The target was a Gfo/Idh/MocA family protein from the Terrabacteria group, possibly a single domain of it.

Target sequence: MKYALIGCGRIAVNHIKAVVENNIDMVAACDIKLEKIDQLVEKTKYNKDFKKYSDYKKMIDENLDLDFVSIATESGIHAEIALYCIENGINVIIEKPMAMSMEDANKIINLSKEKM

Starting nanobody, numbered sequentially along the chain: QVQLQESGGGLVQAGGSLRLSCAASGTGFRILRMGWYRQAPGKEREFVATIRDEGRTPYADSVKGRFTISRDNAKNTVYLQMNSLKPEDTAVYYCAVKVIGLEVPFTISAYWGQGTQVTVSS

The two are predicted to dock like this:
């Protein structure tokens, strides 16, 4: 399963924890401010290689084999990002702050493996 | 299942042109996206170009203006016209497709070709 993260602010820490605990292959991460990605890596001590993007459309365009993304932005652009992902055959996880758990992420991953 | 057959690679002098082809065969699916990636020795596989039925046809910055991606929907074939080739374009080129199955549960899957070598001599 190949995954990407859109939004690398404070909320994204929980997404990285889920990635590590489930041995998810995070191939890319995106934030309009590239320094947020580096800060997230340092804060979480994430130690695997991935591609960094400042444009989520470019990230999705360049990674045809992405299976799913999670959207950890705080803005109202979640629907726009989600629609673009769906149009490109990518499953989407939209997290609300502090509410999303590893169990919920695992459910979406398992549904993606079994269904469209 | 989807089967991919790539062709068109080879040896060419710098400044030359090549046209890669990749035909997708099989039944029970619809193609959502097709694309080209490349991998030079000792490097990670990198994006070259993708194409959808409609919408954007994005290219890597390093190939914009020199490479053109196109598709023939009747043949389920994607092409990469590579002009003004440089030694830095030397790599194994991989075709990739993303498909949706036409029967429940309508699974989305990605398939990769075996690769075709492109070598650009100076």
């Amino acid at each position: 399963m190949k995954y990407a993260l859109i939004g690398c602010g404070r909320i994204a820490v929980n997404h990285i924890k889920a990635v590590v605990e489930n041995n998810i292959d995070m191939v890319a991460a995106c934030d309009i401010k590239l320094e947020k990605i580096d800060q997230l890596v340092e804060k979480t001590k994430y130690n695997k290689d991935f591609k960094k993007y400042s444009d989520y459309k470019k990230m999705i365009d360049e990674n045809l084999d992405l299976d799913f993304v999670s959207i950890a932005t705080e803005s109202g652009i979640h629907a726009e990002i989600a629609l673009y992902c769906i149009e490109n055959g990518i499953n989407v996880i939209i997290e609300k702050p502090m509410a999303m758990s590893m169990e919920d992420a695992n459910k979406i991953i398992n549904l993606s493996k079994e269904k469209m | 299942q989807v089967q991919l057959q790539e062709s068109g690679g080879g040896l060419v002098q710098a400044g030359g042109s090549l046209r890669l082809s990749c035909a997708a065969s099989g039944t029970g699916f619809r193609i959502l996206r097709m694309g080209w990636y490349r991998q030079a020795p000792g490097k990670e596989r990198e994006f070259v170009a993708t194409i959808r039925d409609e919408g954007r046809t994005p290219y890597a910055d390093s190939v914009k203006g020199r490479f053109t991606i196109s598709r023939d929907n009747a043949k389920n074939t994607v092409y990469l016209q590579m002009n003004s080739l440089k030694p830095e374009d030397t790599a194994v080129y991989y075709c990739a497709v993303k498909v949706i199955g036409l029967e429940v549960p309508f699974t989305i899957s990605a398939y990769w070709g075996q690769g075709t070598q492109v070598t650009v001599s100076s």

Every structure and every effect on binding described here came from computation, not experiment.

## Variant 1: Pro105 and Ile108

Two substitutions were made in the binder's CDR3: proline 105 to aspartate and isoleucine 108 to valine. Pro105 had grazed the target's Met116, and Ile108 had rested against its Gly89. Carrying both, the nanobody was predicted to be a stronger binder than the starting design, and it became the reference for later comparisons. Val108 kept the Gly89 contact, while Asp105 had no lasting partner. The contacts did not explain the gain, and neither substitution could be credited alone.

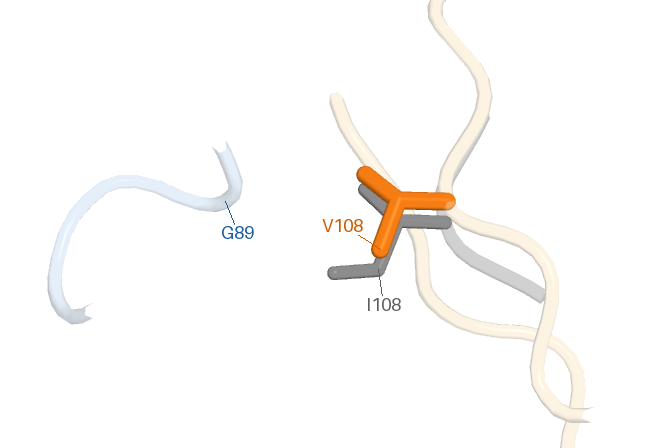
Isoleucine 108 to valine beside the target's Gly89, with the old side chain gray, the new one orange and target residues blue. The close-ups each come from a single predicted structure, whose polar contacts are dashed; a bond that most other predictions lack is treated as absent in the text.

## Variant 2: Lys98

In CDR3, lysine 98 was changed to arginine. The lysine had hydrogen-bonded to the backbone of the target's loop residues Leu64, Leu66 and Gly89, and lay against Leu64 and Gly89. Relative to the reference, predicted binding deteriorated sharply. Arginine gained a salt bridge to the target's Asp67 but lost the Leu64 hydrogen bond and the packing against Gly89. Lysine's compact ammonium group probably fitted this cluster of backbone carbonyls better than a broad, flat guanidinium.

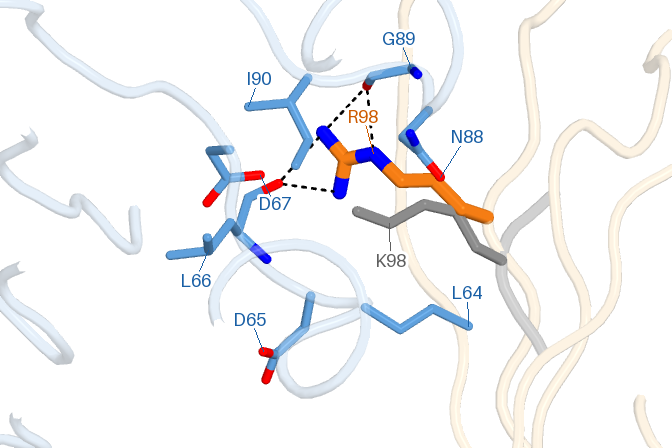
Lysine 98 to arginine among target residues including Leu64, Leu66, Asp67 and Gly89.

## Variant 3: Pro58 and Lys98

Proline 58 to threonine, in CDR2, was combined with lysine 98 to arginine. Pro58 had leaned on the target's helical Asp61, and Lys98 had held the target's loop backbone. The variant behaved in the model as a severely compromised binder. No reliable placement on the target emerged. Because Arg98 had been very costly alone, the threonine's own effect remained unknown.

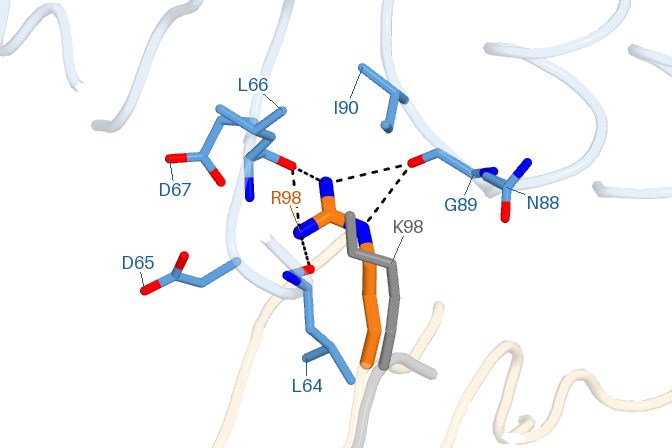
Lysine 98 to arginine, with the target's Leu64 to Asp67 and Asn88 to Ile90.

## Variant 4: Arg52

The CDR2 substitution arginine 52 to isoleucine replaced a residue that had formed a salt bridge with the target's Glu87 and a hydrogen bond with its Asn88. Predicted affinity was greatly reduced, and the complex could not be modelled with confidence. A short hydrocarbon side chain can supply neither charge nor hydrogen bonds, which this polar helix end appeared to need.

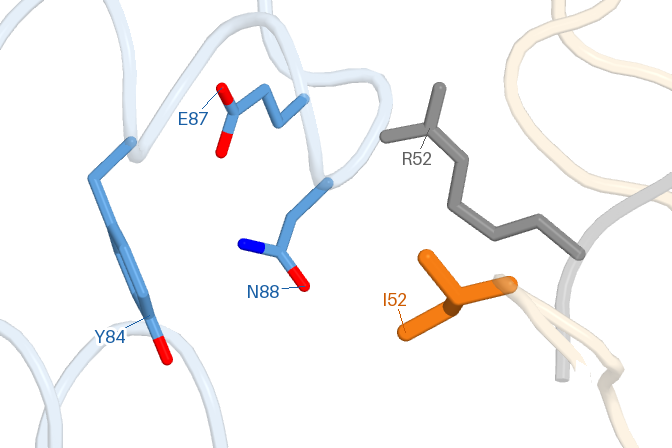
Arginine 52 to isoleucine near the target's Tyr84, Glu87 and Asn88.

## Variant 5: Lys98 and Ile100

Lysine 98 to arginine was paired with isoleucine 100 to arginine, also in CDR3. Lys98 had gripped the target's loop backbone, and Ile100 had touched its Met116. Given both substitutions, the binder was expected to bind worse. Arg98 again traded the Leu64 hydrogen bond for the Asp67 salt bridge, and Arg100 only brushed the target's Lys115 and Met116. The binder's Val108 left Gly89, and its Arg33 exchanged a backbone bond at Asp61 for one at Leu64. Why the penalty was milder than with Arg98 alone was unclear.

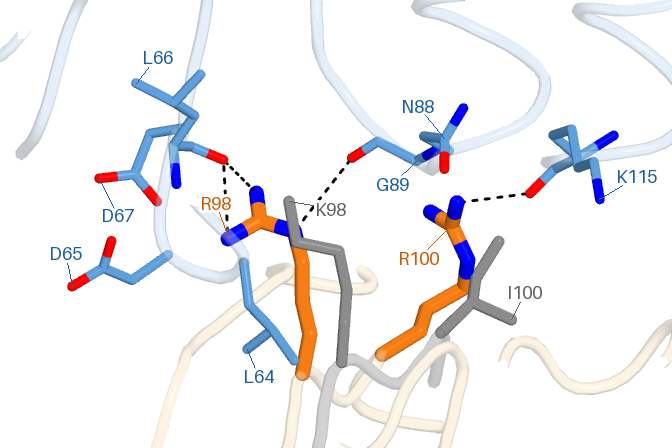
Lysine 98 to arginine and isoleucine 100 to arginine, with target residues including Leu64, Asp67, Gly89 and Lys115.

## Variant 6: Asp53 and Ser109

Aspartate 53 to glycine in CDR2 accompanied serine 109 to lysine in CDR3. Neither original residue had been in regular contact with the target. With this pair, the nanobody was predicted to be a weaker binder than the reference. The new residues found no partners either, so any cause was probably indirect, perhaps altered loop flexibility or a more positive overall charge.

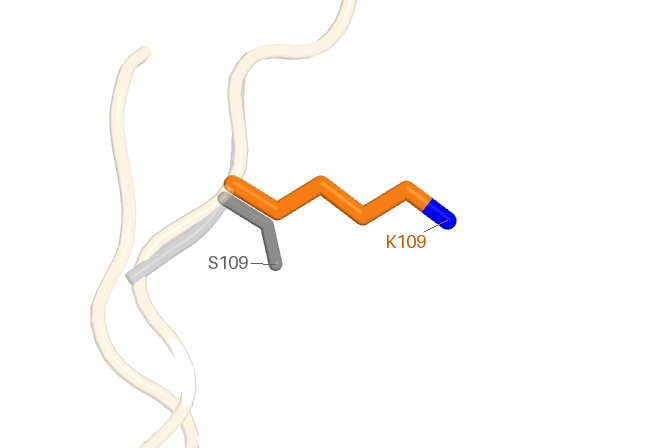
Serine 109 to lysine, with no target residue near enough to be drawn.

## Variant 7: Val108

Valine 108 to leucine altered the CDR3 residue lying against the target's Gly89. Predicted binding improved markedly, and this variant became the reference. Leu108 reached the target's Ile90 as well as Gly89. The binder's Arg33 and Arg52 gained hydrogen bonds to the backbone of Asn88 and Glu87, respectively, although its Ala96 lost touch with Leu64. Leucine branches farther from the main chain than valine or the original isoleucine, which probably let it cover more of this nonpolar patch.

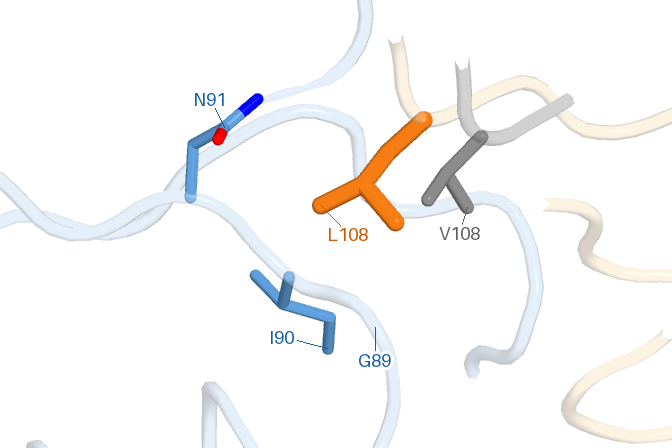
Valine 108 to leucine beside the target's Gly89, Ile90 and Asn91.

## Variant 8: Leu32 and Phe106

Leucine 32 to histidine in CDR1 was combined with phenylalanine 106 to leucine in CDR3. The old side chains had met the target's Lys115 and Met116, respectively. This variant was modelled as a poorer binder. His32 hydrogen-bonded to the target's Glu87 backbone and lay against Asn88 and Gly89, while Leu106 only skimmed Lys115 and Met116. The binder's Arg52 gained packing against Glu87, but its Arg33 lost hydrogen bonds to the Asp61 backbone and the Asn88 side chain. Histidine may have disturbed its neighbor, though the substitutions were not separated.

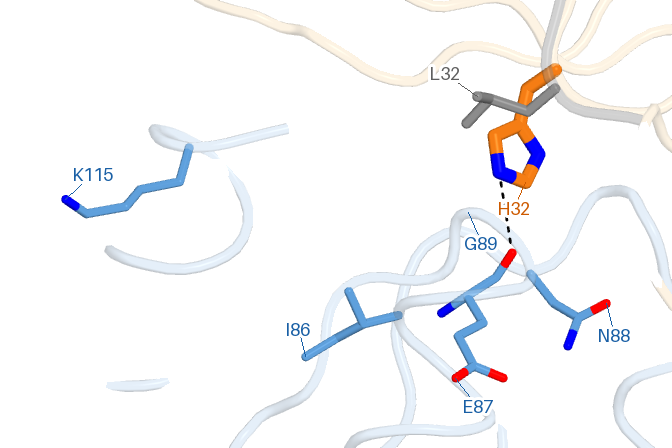
Leucine 32 to histidine near the target's Glu87, Asn88, Gly89 and Lys115.

## Variant 9: Lys98

Lysine 98 to arginine was tried in the Leu108 background, where the lysine still bonded to the backbone of the target's Leu64, Leu66 and Gly89. Computed affinity fell steeply. As before, arginine reached Asp67 but gave up the Leu64 hydrogen bond and the snug contact with Gly89. The repetition suggested that fit to the backbone mattered more here than an added charge pair.

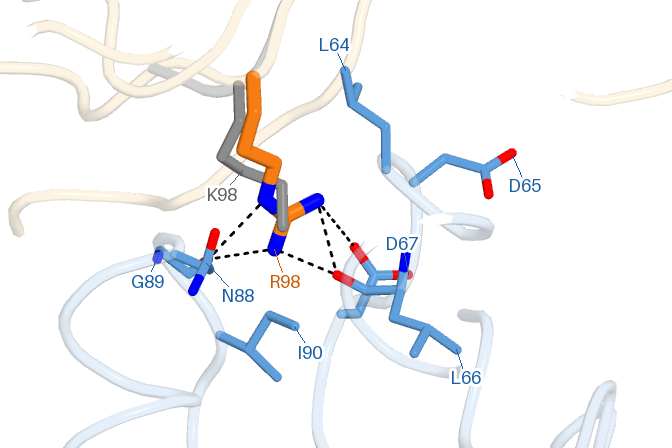
Lysine 98 to arginine, with target residues including Leu64, Leu66, Asp67 and Gly89.

## Variant 10: Arg52

Arginine 52 was changed to lysine. In the reference, the arginine had engaged the target's Glu87 through both a salt bridge and a backbone hydrogen bond. So altered, the binder was expected to hold the target less well. Lys52 bonded to Asn88 instead, and the binder's Arg33 lost its bond to the Asp61 backbone. Lysine cost less than isoleucine had, but charge alone seemed insufficient: arginine's reach and branched head probably let it span Glu87.

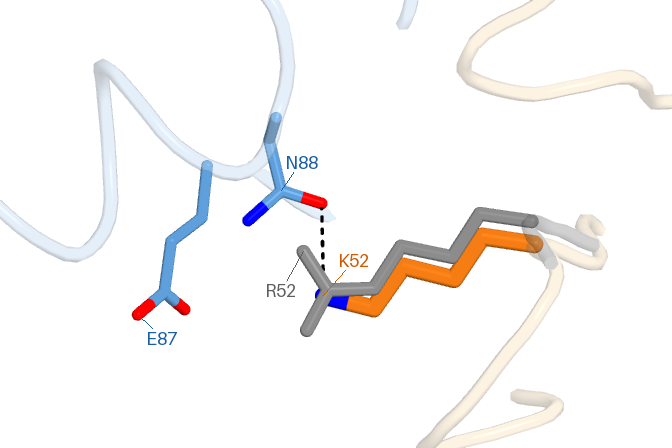
Arginine 52 to lysine beside the target's Glu87 and Asn88.

## Variant 11: Phe106

Phenylalanine 106 to serine removed the CDR3 ring that had rested on the target's Met116. Carrying serine, the nanobody was predicted to bind about as well as the reference, which was retained. Ser106 made no persistent contact, so the ring's contact with Met116 had apparently contributed little. This hinted, without proving it, that His32 had been the costlier substitution in variant 8.

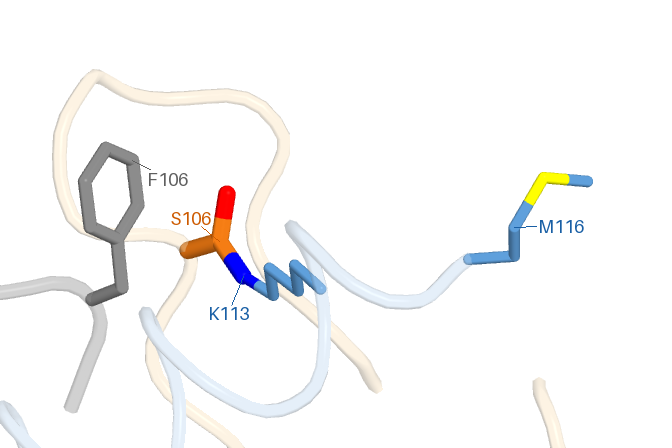
Phenylalanine 106 to serine near the target's Lys113 and Met116.

## Variant 12: Arg33

In CDR1, arginine 33 was changed to isoleucine. The arginine had hydrogen-bonded to the backbone of the target's Ile60, Asp61 and Asn88 and to the Asn88 side chain, while lying against Leu64 and Asn88. Modelled binding deteriorated greatly. Isoleucine preserved the packing but none of the hydrogen bonds. The binder's framework residues Tyr37 and Phe47 picked up contacts with Asp61, Tyr37 lost its bond to Glu62, and Arg52 lost its salt bridge to Glu87. Arg33 had probably anchored the binder by linking the ends of two target helices.

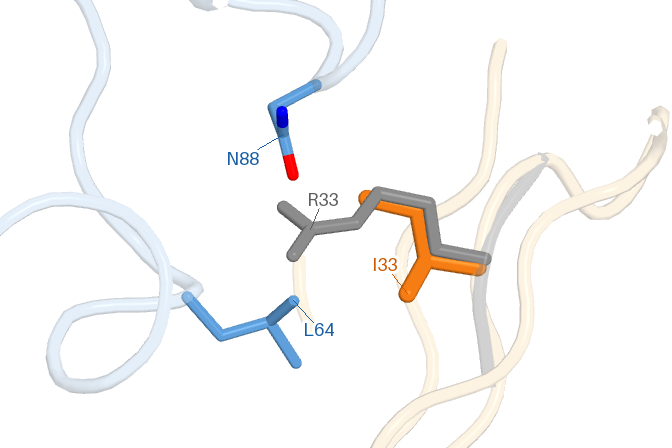
Arginine 33 to isoleucine beside the target's Leu64 and Asn88, with the old binder laid onto the new pose.

## Variant 13: Lys98 and Leu108

Lysine 98 to tyrosine was combined with leucine 108 to arginine. Lys98 had bonded to the target's loop backbone, and Leu108 had covered its Gly89 and Ile90. The variant behaved as a much weaker binder in the prediction. The pose shifted, with Tyr98 against the target's Leu64 and Asp65 and hydrogen-bonded to Asp67, and Arg108 in a salt bridge with Asp67. The binder's Arg33 gave up bonds to Ile60, Asp61 and the Asn88 side chain and took over Lys98's former backbone partners. Neither substitution was isolated, but engaging Asp67 again seemed poor compensation.

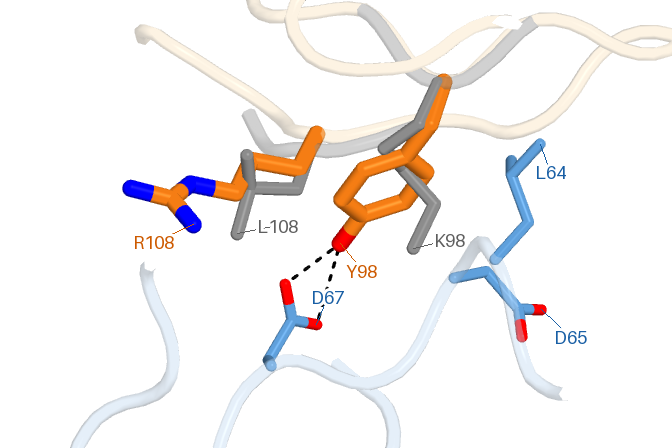
Lysine 98 to tyrosine and leucine 108 to arginine near the target's Leu64, Asp65 and Asp67, with the old binder laid onto the new pose.

## Variant 14: Arg33

Arginine 33 to serine shortened the side chain that had linked the target's Ile60, Asp61 and Asn88. Predicted affinity dropped heavily, and no dependable binding arrangement was found. Serine can donate a hydrogen bond, but it was presumably too short to bridge these partners or to cover Leu64 as isoleucine had.

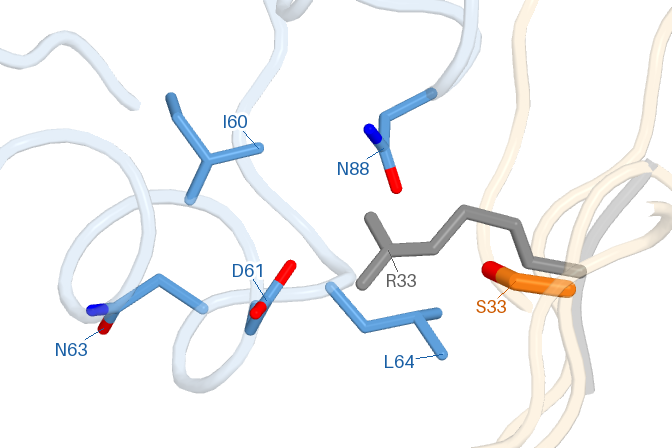
Arginine 33 to serine, with target residues including Ile60, Asp61, Leu64 and Asn88.

## Variant 15: Arg56

In CDR2, arginine 56 was changed to asparagine. The arginine had lain against the target's Asp61 and Tyr84, forming a salt bridge with the former and a hydrogen bond with the latter. Given asparagine, the binder was expected to bind worse. Asn56 made only glancing contact with Tyr84. The binder's Arg52 lost its bond to the Glu87 backbone, though Ala96 regained Leu64. A short, neutral amide probably lacked both the reach and the charge for this site.

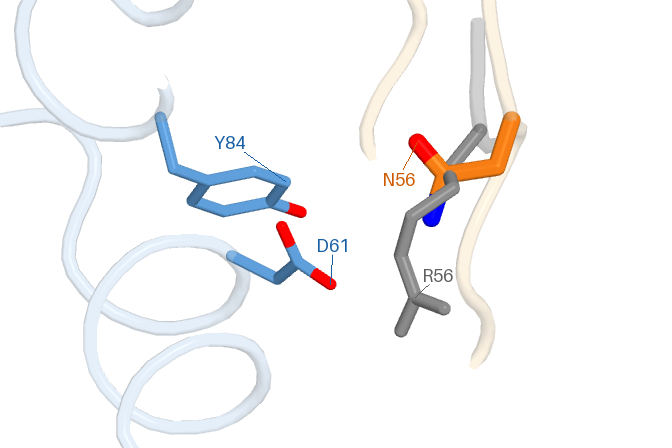
Arginine 56 to asparagine near the target's Asp61 and Tyr84.

## Variant 16: Leu32

Leucine 32 to phenylalanine enlarged the CDR1 residue resting on the target's Lys115. With this substitution, the nanobody was predicted to be a weaker binder. Phe32 kept that contact and added one with Gly89, so the contacts alone did not explain the loss. A rigid ring may have been awkward here, as histidine may also have been.

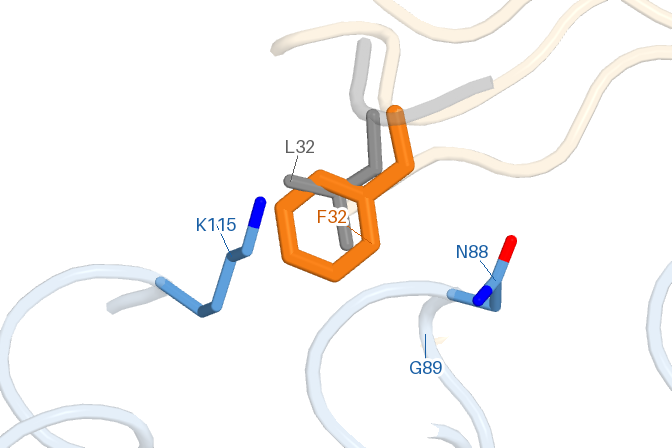
Leucine 32 to phenylalanine near the target's Asn88, Gly89 and Lys115.

## Variant 17: Leu32

Leucine 32 to valine trimmed the same side chain next to the target's Lys115. Predicted binding persisted essentially unchanged, and the reference was kept. Val32 only grazed the target's Glu87, Asn88, Gly89 and Lys115, while the binder's Arg52 and Ala96 settled against Asn88 and Leu64, respectively. The position seemed to tolerate less bulk more readily than more.

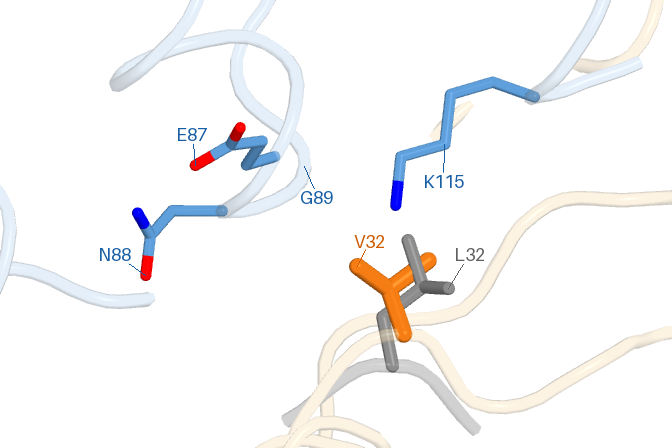
Leucine 32 to valine near the target's Glu87, Asn88, Gly89 and Lys115.

## What the target asked of a binder

The best design was variant 7, which differed from the start by proline 105 to aspartate and isoleucine 108 to leucine. It was predicted to bind far better than the starting nanobody, with a confidently modelled interface.

Final sequence: QVQLQESGGGLVQAGGSLRLSCAASGTGFRILRMGWYRQAPGKEREFVATIRDEGRTPYADSVKGRFTISRDNAKNTVYLQMNSLKPEDTAVYYCAVKVIGLEVDFTLSAYWGQGTQVTVSS

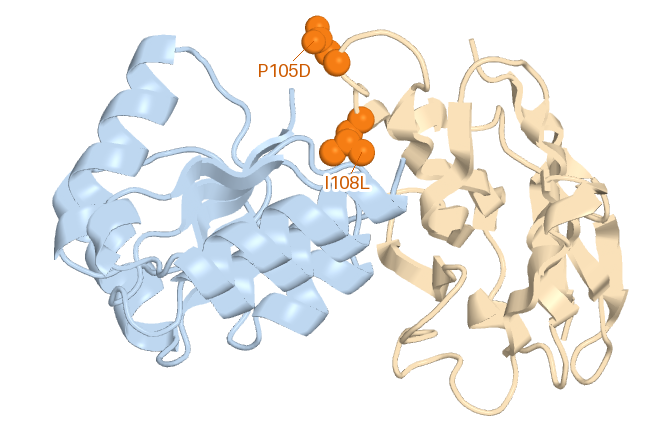
The final complex, with the target pale blue, the binder pale orange and the side chains that differ from the start as orange spheres.

The predictions favored long, positive side chains, each matched to its site. The binder's Arg33 and Lys98 appeared central, both bonding to the target's backbone: Arg33 at Ile60, Asp61 and Asn88, and Lys98 at Leu64, Leu66 and Gly89. Arginine was also preferred at 52, facing the target's Glu87, and at 56, facing Asp61 and Tyr84. Leucine was the best residue tried at 108, over the target's Gly89 and Ile90. The binder's framework residues Tyr37, Arg45, Phe47 and Trp112 met the target's Glu62, Leu64 and Asp65, but were never varied.

Position 32 accepted leucine or valine, and position 106 did not need its ring. The predictions weighed against a ring at 32, against shortening or neutralizing the interface arginines, against exchanging lysine and arginine at 52 or 98, and against giving up backbone hydrogen bonds to reach the target's Asp67.